# Fitting an antibody Fv to Neuritin-A

The only histidine in this sequence of Neuritin-A, from Xenopus laevis, lies on a helix, just after a pair of aspartates and just before a run of small, largely nonpolar side chains. An antibody Fv was varied against this protein in steps, each compared with the reference, meaning the best design so far. Every structure and binding effect described here was computed, not measured.

Target sequence: TGKCDAVFKGLSDCMLTLGDKVANYPQDLEEKKNLDTICSYWDDFHVCTVTALADCQEGAADIWEKLKRQSKNLNIQGSLFELCPGS

Starting Fv: VH: QITLKESGPTLVKPTQTLTLTCTFSGFSLSTSGVAVSWIRQPPGKALEWLALIHYSDIKANNPSLKSRLTVTKDTSKNQVVLTMTNMDPVDTATYYCARNIHRPALAYWGQGTLVTVSS VL: DIQMTQSPSSLSTSVGDRVTITCRASQGIVYFLAWYQQKPGKAPKLLIYEASSLQSGVASRFSGSGSGTDFTFTISSLQPEDVATYFCQQNLVAPFTFGQGTKLEIK

Structure prediction before any mutation:
């Protein structure tokens, strides 16, 4: 019921959107054009989270650490944290 | 090859509305993952992030200035426009537009334009 | 807002010396920190993103480390062209706040 309650919903929506985009994409990450596209979805995710975190900055790091741990369990999202360094 | 350039008035009176245009080349705001940000720097002071607009039309504004800021884009002209209402002398700063890489970090910056707010 | 505190505020040292600048966030920012170089009259130049990743085209003498709240930027061997002001920036949550800067000079 506080502002931070809405943040979890907003971030969950961002994660679902990322997951949908990745799932609707050819799952061959070995091609450079495929990687560029996947990394653009990662950039979209970050912008999405900016809106979700606007009202609750104090818990942002904890939320991101949870997202990072969850992304490692899904491989693709953990790979995105390391795979898309801007190179 | 990626370039950005800020344009608009350099002198504005208090209470007036500032409109700045960022014109860029070497990329398009129709390209997935691209966002353009506005940043300002008062003389001798730290940089202050103001806003961004994403290729998908998602926007974010600095909460301390949210009611004063509007950011829009014209993809066909390769332009992003910042509008800031009710200007005050404390808003005197160099205003920059900048583009992200594949992460939120800002790798490509315009040269900046100094906007002075005085009577 | 997350405040970013840099130290030292200024630094004067010799060509070839190792330079270390620190940046502390008022809240944890994981690794969402960038370092910029700014020369007088010029826009900032991105050097390091995500705490430790070197931006394309940036010399290897520049490096960054840290996570959470404490971050370090290092120039392994200072060159004359490195005279500038250096800023950190967090980009975990808006507003993406910058440090106040560290002015680096050569003796």
């Amino acid at each position: 019921t506080g502002k931070c309650d809405a943040v979890f919903k907003g971030l969950s929506d961002c994660m679902l959107t990322l997951g949908d985009k990745v799932a609707n994409y050819p799952q061959d990450l070995e091609e450079k054009k495929n990687l560029d596209t996947i990394c653009s979805y990662w950039d979209d995710f970050h912008v999405c989270t900016v809106t979700a975190l606007a009202d609750c900055q104090e818990g942002a790091a904890d939320i991101w650490e949870k997202l990072k741990r969850q992304s490692k369990n899904l491989n693709i999202q953990g790979s995105l944290f390391e795979l898309c360094p801007g190179s | 090859q990626i370039t950005l350039k800020e344009s608009g008035p350099t002198l504005v009176k208090p209470t007036q509305t500032l409109t700045l245009t960022c014109t860029f080349s070497g990329f398009s705001l129709s390209t997935s993952g691209v966002a353009v940000s506005w940043i300002r720097q008062p003389p001798g002071k730290a940089l202050e992030w103001l806003a961004l607009i994403h290729y998908s039309d998602i926007k974010a504004n600095n909460p301390s200035l949210k009611s004063r800021l509007t950011v829009t884009k014209d993809t066909s002209k390769n332009q992003v426009v910042l509008t800031m209402t009710n200007m005050d002398p404390v808003d005197t700063a160099t205003y920059y537009c900048a583009r992200n890489i594949h992460r939120p970090a800002l790798a490509y910056w315009g040269q900046g334009t100094l906007v002075t707010v005085s009577s | 807002d997350i405040q970013m505190t840099q130290s030292p505020s200024s630094l004067s040292t010799s060509v070839g010396d190792r330079v270390t600048i620190t940046c502390r966030a008022s809240q944890g920012i994981v690794y969402f920190l960038a370092w910029y170089q700014q020369k007088p009259g010029k826009a900032p130049k991105l050097l390091i993103y995500e705490a430790s990743s070197l931006q394309s085209g940036v010399a290897s003498r520049f490096s960054g480390s840290g996570s959470g709240t404490d971050f370090t930027f290092t120039i392994s061997s200072l060159q004359p062209e490195d005279v500038a002001t250096y800023f950190c920036q967090q980009n975990l949550v808006a507003p993406f706040t910058f440090g106040q800067g560290t002015k680096l000079e050569i003796k």

Binder residues carry a VH or VL label, and all others belong to the target. Numbering runs sequentially along each chain and follows no antibody scheme. The starting Fv, the first reference, could not be placed reliably on the target.

## Step 1. VL G28Y + V30H + V93Y

For the Fv in complex with the target, VL G28Y + V30H + V93Y was predicted to be affinity-reducing. The swaps put bulky rings in place of small residues in CDR-L1 and CDR-L3. The pose stayed uncertain, so contacts could not explain the decline.

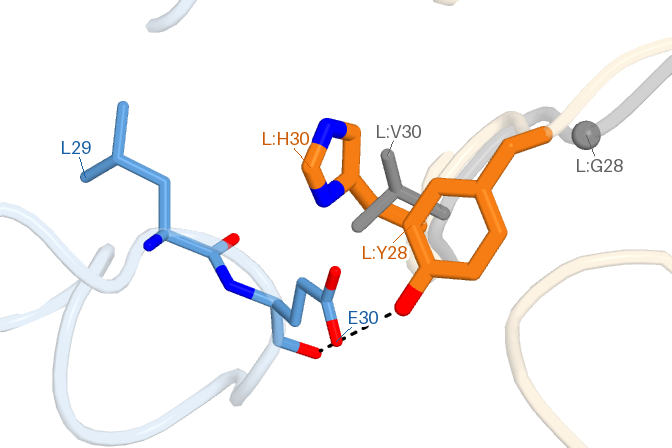
VL V30H and G28Y near target L29 and E30, with the old binder laid onto the new pose, old side chains in gray, new ones in orange and target residues in blue. Each close-up shows one of several predicted models, with close polar atoms joined by dashes; the discussion ignores those that don't recur across predictions.

## Step 2. VH H102Y

In the model, VH H102Y seemed to diminish affinity. Tyrosine brought a larger ring to CDR-H3, but neither version had a pose reliable enough to interpret.

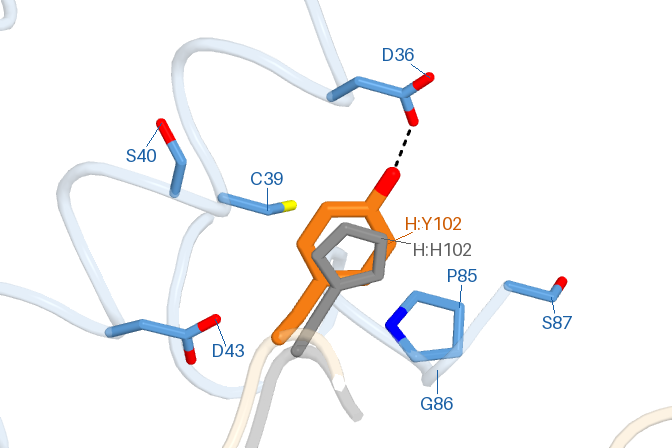
VH H102Y with target S40, D43, P85 and G86.

## Step 3. VL V93H

In silico, the affinity of VL V93H declined relative to the reference. A polar ring replaced a small branched side chain in CDR-L3. The Fv still had no settled position, which left the cause unknown.

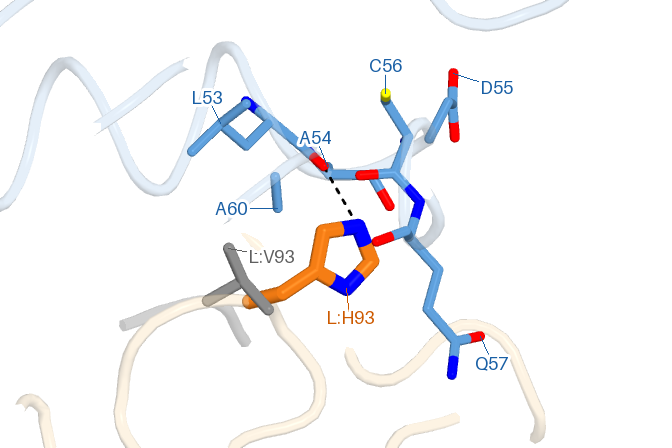
VL V93H with target L53, A54, Q57 and A60.

## Step 4. VH R103Y

Next came VH R103Y, which helped predicted binding and became the reference. A credible pose emerged, with this CDR-H3 tyrosine against W42, H46 and P85 and its backbone hydrogen-bonded to D43. An aromatic side chain plausibly suited that cluster of rings, although the backbone bond did not in itself require tyrosine.

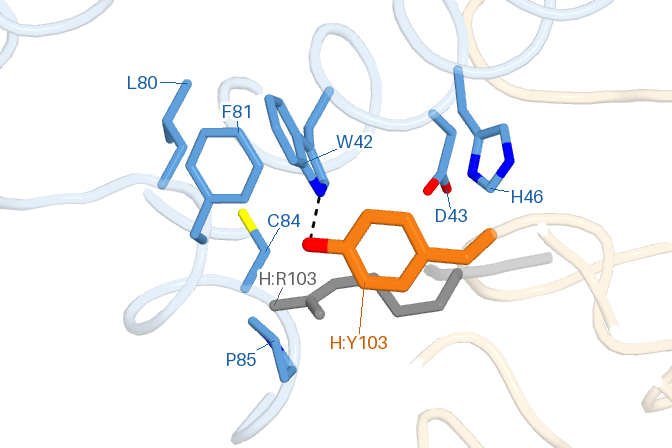
VH R103Y with target W42, D43, H46 and P85.

## Step 5. VH H54N + Y103R + P104F

As far as modelled binding went, VH H54N + Y103R + P104F was detrimental. In the reference, VH H54 of CDR-H2 hydrogen-bonded to D44 and rested against D44 and V47, while VH Y103 and VH P104 both met H46. With all three replaced, the pose became uncertain again, and no single swap could be blamed.

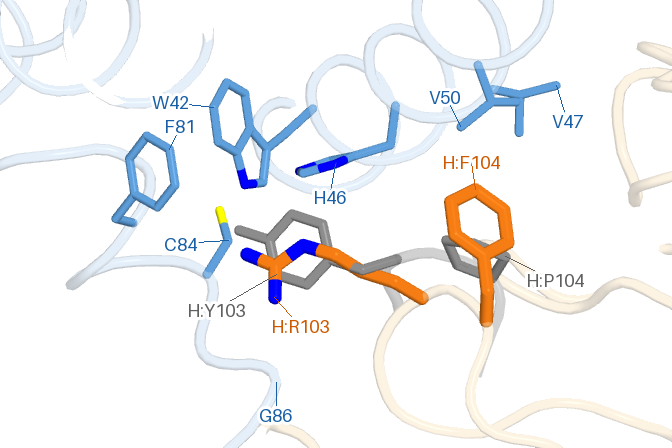
VH Y103R and P104F with target W42, H46, V47 and F81.

## Step 6. VH H54N

Taken alone, VH H54N was computed to be a strongly affinity-reducing change. The Fv again lost its defined pose. Asparagine can form hydrogen bonds, but it is shorter than histidine and has no ring, so it probably could not both reach D44 and cover V47.

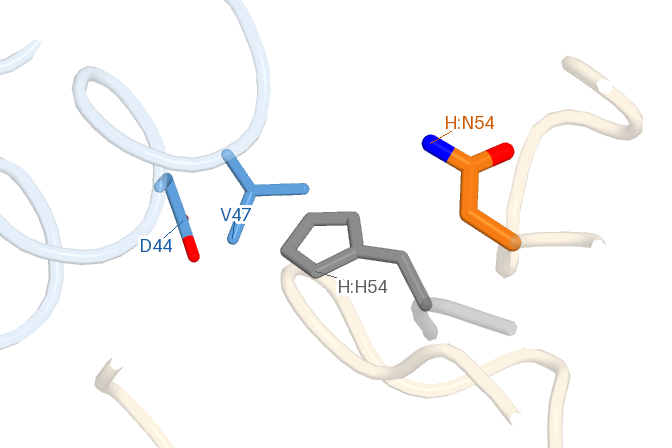
VH H54N with target D44 and V47.

## Step 7. VH P104V

VH P104V seemed to diminish predicted affinity. The CDR-H3 proline had leaned on H46, whereas valine found no lasting partner. VL F32 also left H46, and VL Y49 left P85. New hydrogen bonds from VH H102 to the backbone of C84 and P85 apparently did not repay those losses.

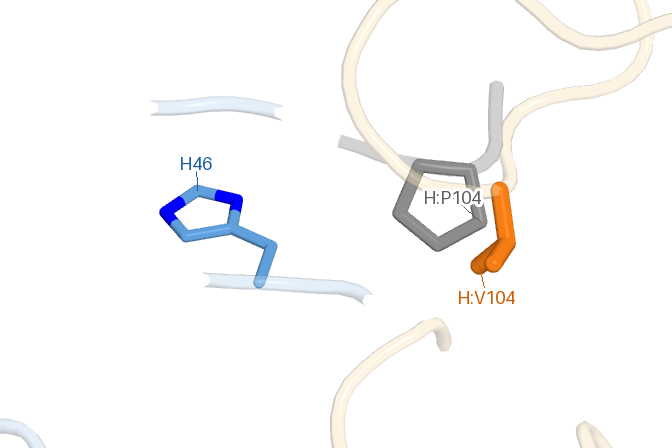
VH P104V with target H46.

## Step 8. VH Y103R + VH P104V + VL Y31D

In silico, the affinity of VH Y103R + VH P104V + VL Y31D improved over the reference, and all three swaps were carried forward. The restored arginine lay against H46 and F81, and this time the valine reached H46. In CDR-L1, VL Y31 had touched F81, but the aspartate made no persistent contact.

Elsewhere, VH H102 gained a hydrogen bond to D43 and contact with P85, which VL Y49 released. Since the same valine had been unfavorable alone, its value appeared to depend on the accompanying swaps.

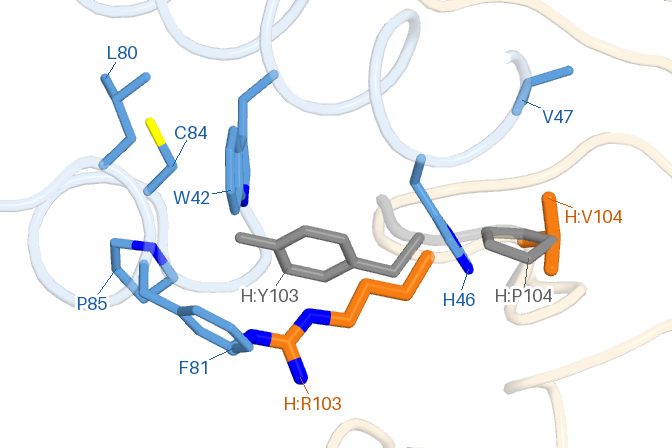
VH Y103R and P104V with target W42, H46, F81 and P85.

## Step 9. VH G33H + VH H102D + VL I29M

For predicted binding, VH G33H + VH H102D + VL I29M was severely detrimental. Where VH H102 had hydrogen-bonded to D43, aspartate set one negative charge beside another. In CDR-H1, the glycine's backbone bond to D44 gave way to a histidine that bonded to D44 and touched S40 and Y41, while neighboring VH S32 lost its bonds to S40 and D44. VL I29M removed only a glancing contact with A61. Repulsion and crowding were both plausible causes, but neither was isolated.

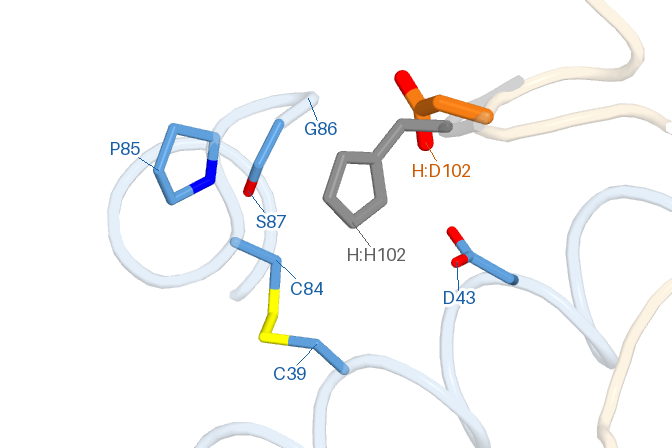
VH H102D with target D43, P85 and G86.

## Step 10. VL V93N

In the modelled complex, VL V93N was probably affinity-reducing. This CDR-L3 position exchanged contact with Q57 for a hydrogen bond to the L53 backbone. The bonds from VH H102 to D43 and from VL D1 to Q57 disappeared, which may have outweighed that gain and new bonds to the P85 and G86 backbone.

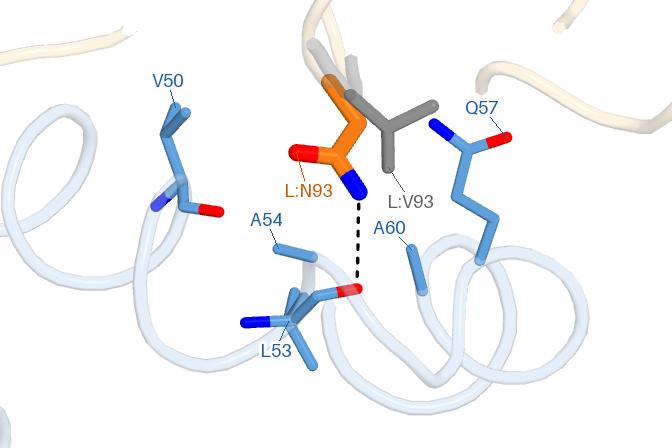
VL V93N with target L53, A54 and Q57.

## Step 11. VL Q27Y

VL Q27Y seemed to enhance computed affinity and was kept in the new reference. The CDR-L1 glutamine had hydrogen-bonded to the Q57 backbone, whereas tyrosine lay against both Q57 and E58. Its broad ring may have seated the light chain better on this target loop. Consistent with that, VL I2 met Q57, VL V93 met L53, and VL A94 formed a bond between its backbone and that of V50, although contacts with A61, E65 and F81 were shed elsewhere.

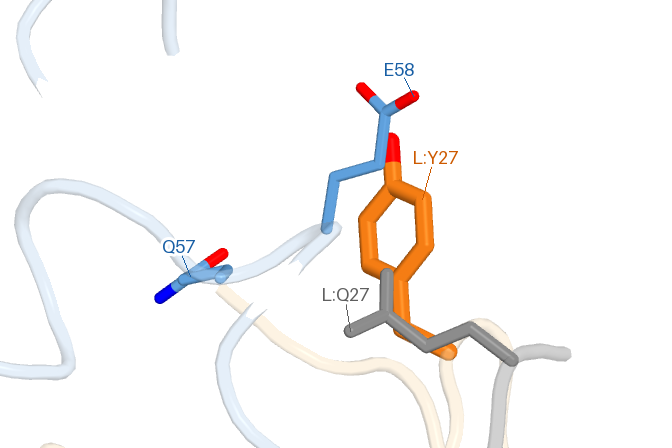
VL Q27Y with target Q57 and E58.

## Step 12. VH I58Y + I101L + V104P

In silico, the affinity of VH I58Y + I101L + V104P fell far below that of the reference. In CDR-H2, isoleucine had covered V47 and C48, and the larger tyrosine shifted to C48 and T51. VH position 101 held no stable contact in either form, and proline at VH 104 still met H46. VH H54 lost its packing against D44 and VH S32 its bond to S40, suggesting a disturbed fit along the helix that a new salt bridge from VH R103 to D43 could not offset.

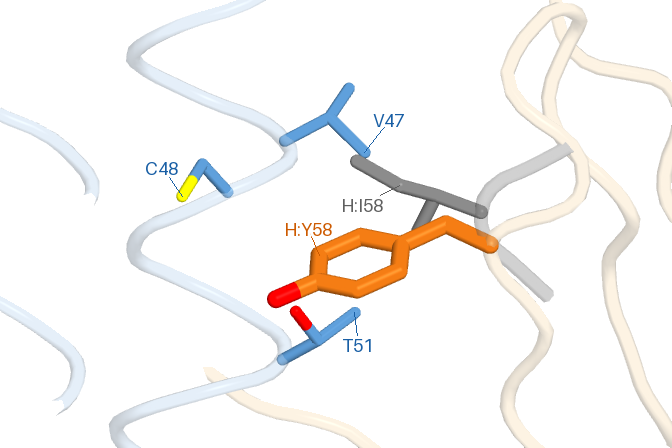
VH I58Y with target V47, C48 and T51.

## Step 13. VH V104P

VH V104P was then tried alone, and it hurt predicted binding. Both residues touched H46, but with proline VH H102 no longer rested on D43 and P85, and VH S32 lost its bond to S40. Proline's constrained backbone may have suited CDR-H3 less well here than in the reference of step 7. The decline was smaller than in step 12, suggesting that the other swaps there had added a cost.

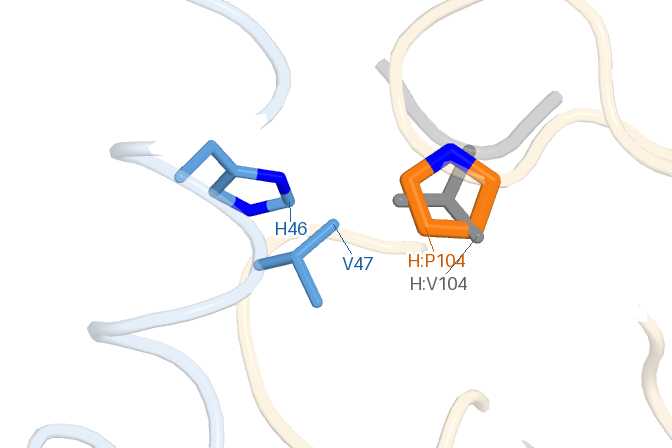
VH V104P with target H46 and V47.

## Step 14. VL A94L

As far as computed binding went, VL A94L was detrimental. The CDR-L3 alanine had sat against V50, close enough for their backbones to hydrogen-bond. Leucine reached T51 and A54 instead, and the bond was lost, probably because its bulk held the backbones apart. The bonds from VH Y55 to K21 and from VH H102 to D43 also disappeared.

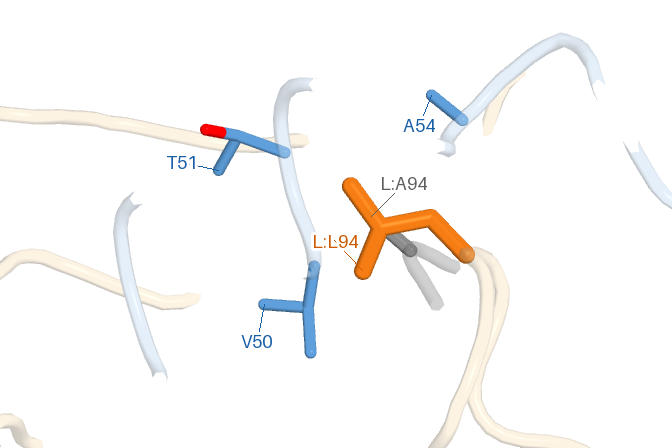
VL A94L with target V50, T51 and A54.

## Step 15. VL N91D

For the complex, VL N91D was predicted to be an affinity-reducing change. The CDR-L3 asparagine had bonded through its backbone to H46, while aspartate only grazed V50. VH H102 also let go of D43 and P85. The two side chains are similar in size, so the added charge may have shifted the loops indirectly.

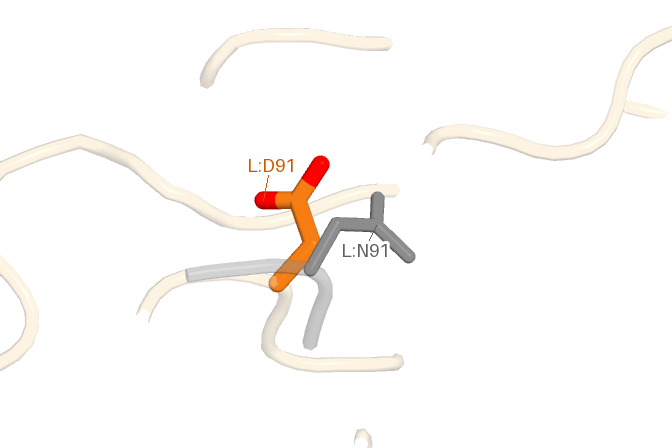
VL N91D, with no target residue near enough to be drawn.

## Step 16. VH H54R + VL Y27N + VL A94I

VH H54R + VL Y27N + VL A94I seemed to diminish modelled affinity. Arginine formed a salt bridge with D44, but VH S32 and VH G33 lost their hydrogen bonds to that same aspartate. Asparagine kept contact with Q57 and E58 using a smaller side chain. Isoleucine spread over V50, T51 and A54 and bonded through its backbone to Q57, yet, like leucine, it forfeited the V50 backbone bond. Any of these exchanges could have contributed.

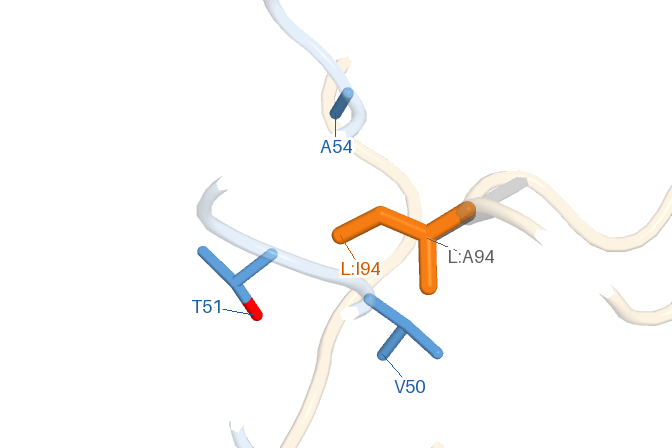
VL A94I with target V50, T51 and A54.

## Step 17. VH Y55S

In silico, the affinity of VH Y55S was on par with the reference, which was retained. The CDR-H2 tyrosine had hydrogen-bonded to K21 and D44, whereas serine merely brushed D44. Those bonds may have been worth little in competition with water, or new contacts, including VH R103 with P85 and VL V30 with W64, may have compensated.

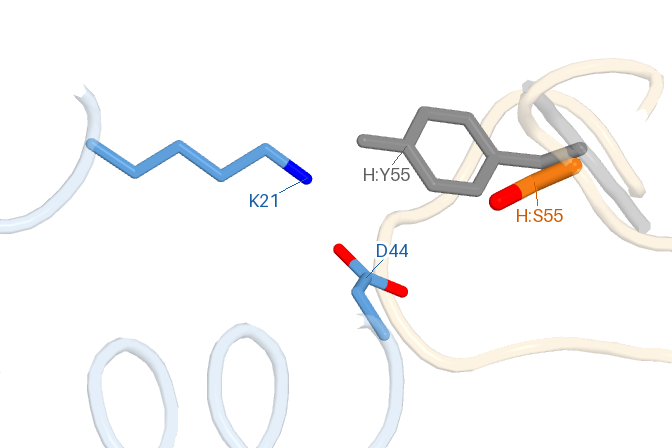
VH Y55S with target K21 and D44.

## The best design and what the target asked of it

The best design was the reference established in step 11: VH: QITLKESGPTLVKPTQTLTLTCTFSGFSLSTSGVAVSWIRQPPGKALEWLALIHYSDIKANNPSLKSRLTVTKDTSKNQVVLTMTNMDPVDTATYYCARNIHRVALAYWGQGTLVTVSS VL: DIQMTQSPSSLSTSVGDRVTITCRASYGIVDFLAWYQQKPGKAPKLLIYEASSLQSGVASRFSGSGSGTDFTFTISSLQPEDVATYFCQQNLVAPFTFGQGTKLEIK

It differed from the start by VH P104V + VL Q27Y + VL Y31D, with VH 103 back at arginine. Its predicted binding was far better than that of the starting Fv, and its interface was modelled with moderate confidence.

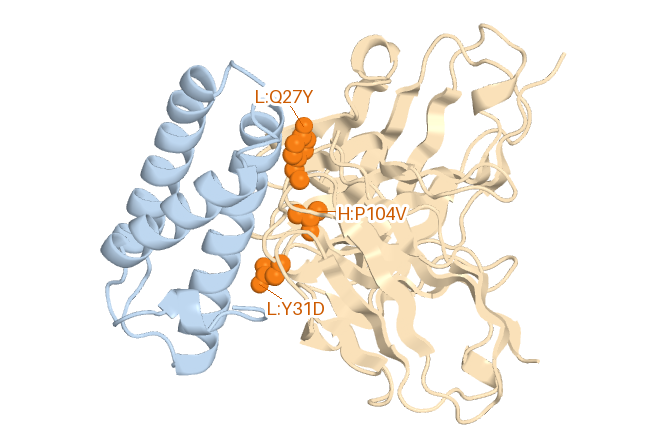
The whole final complex, with the target in pale blue, the binder in pale orange and the side chains from VH P104V, VL Q27Y and VL Y31D as orange spheres.

At the acidic pair, the predictions favored hydrogen-bond donors: VH H102 for D43, and VH S32, the VH G33 backbone and VH H54 for D44. Beside them they favored nonpolar cover, with VH H54 and VH I58 over V47, VH V104 and VL F32 against H46, and VL F32 and VL L92 against W64. The preference for valine at VH 104 appeared only in designs carrying VH R103 and VL D31. The light chain fared best with an aromatic ring at VL 27 for Q57 and E58, a small alanine at VL 94 for a close approach to V50, neutral asparagine at VL 91 and probably valine at VL 93. The ring of VH Y55 appeared dispensable.

The predictions argued against shortening VH H54 to asparagine, enlarging VL A94 or making VL 91 acidic. Less directly, from combined swaps, they also discouraged an acid facing D43 and extra bulk at VH 33 or VH 58. A new salt bridge or hydrogen bond was no assurance of better predicted binding when established contacts along the helix were lost with it.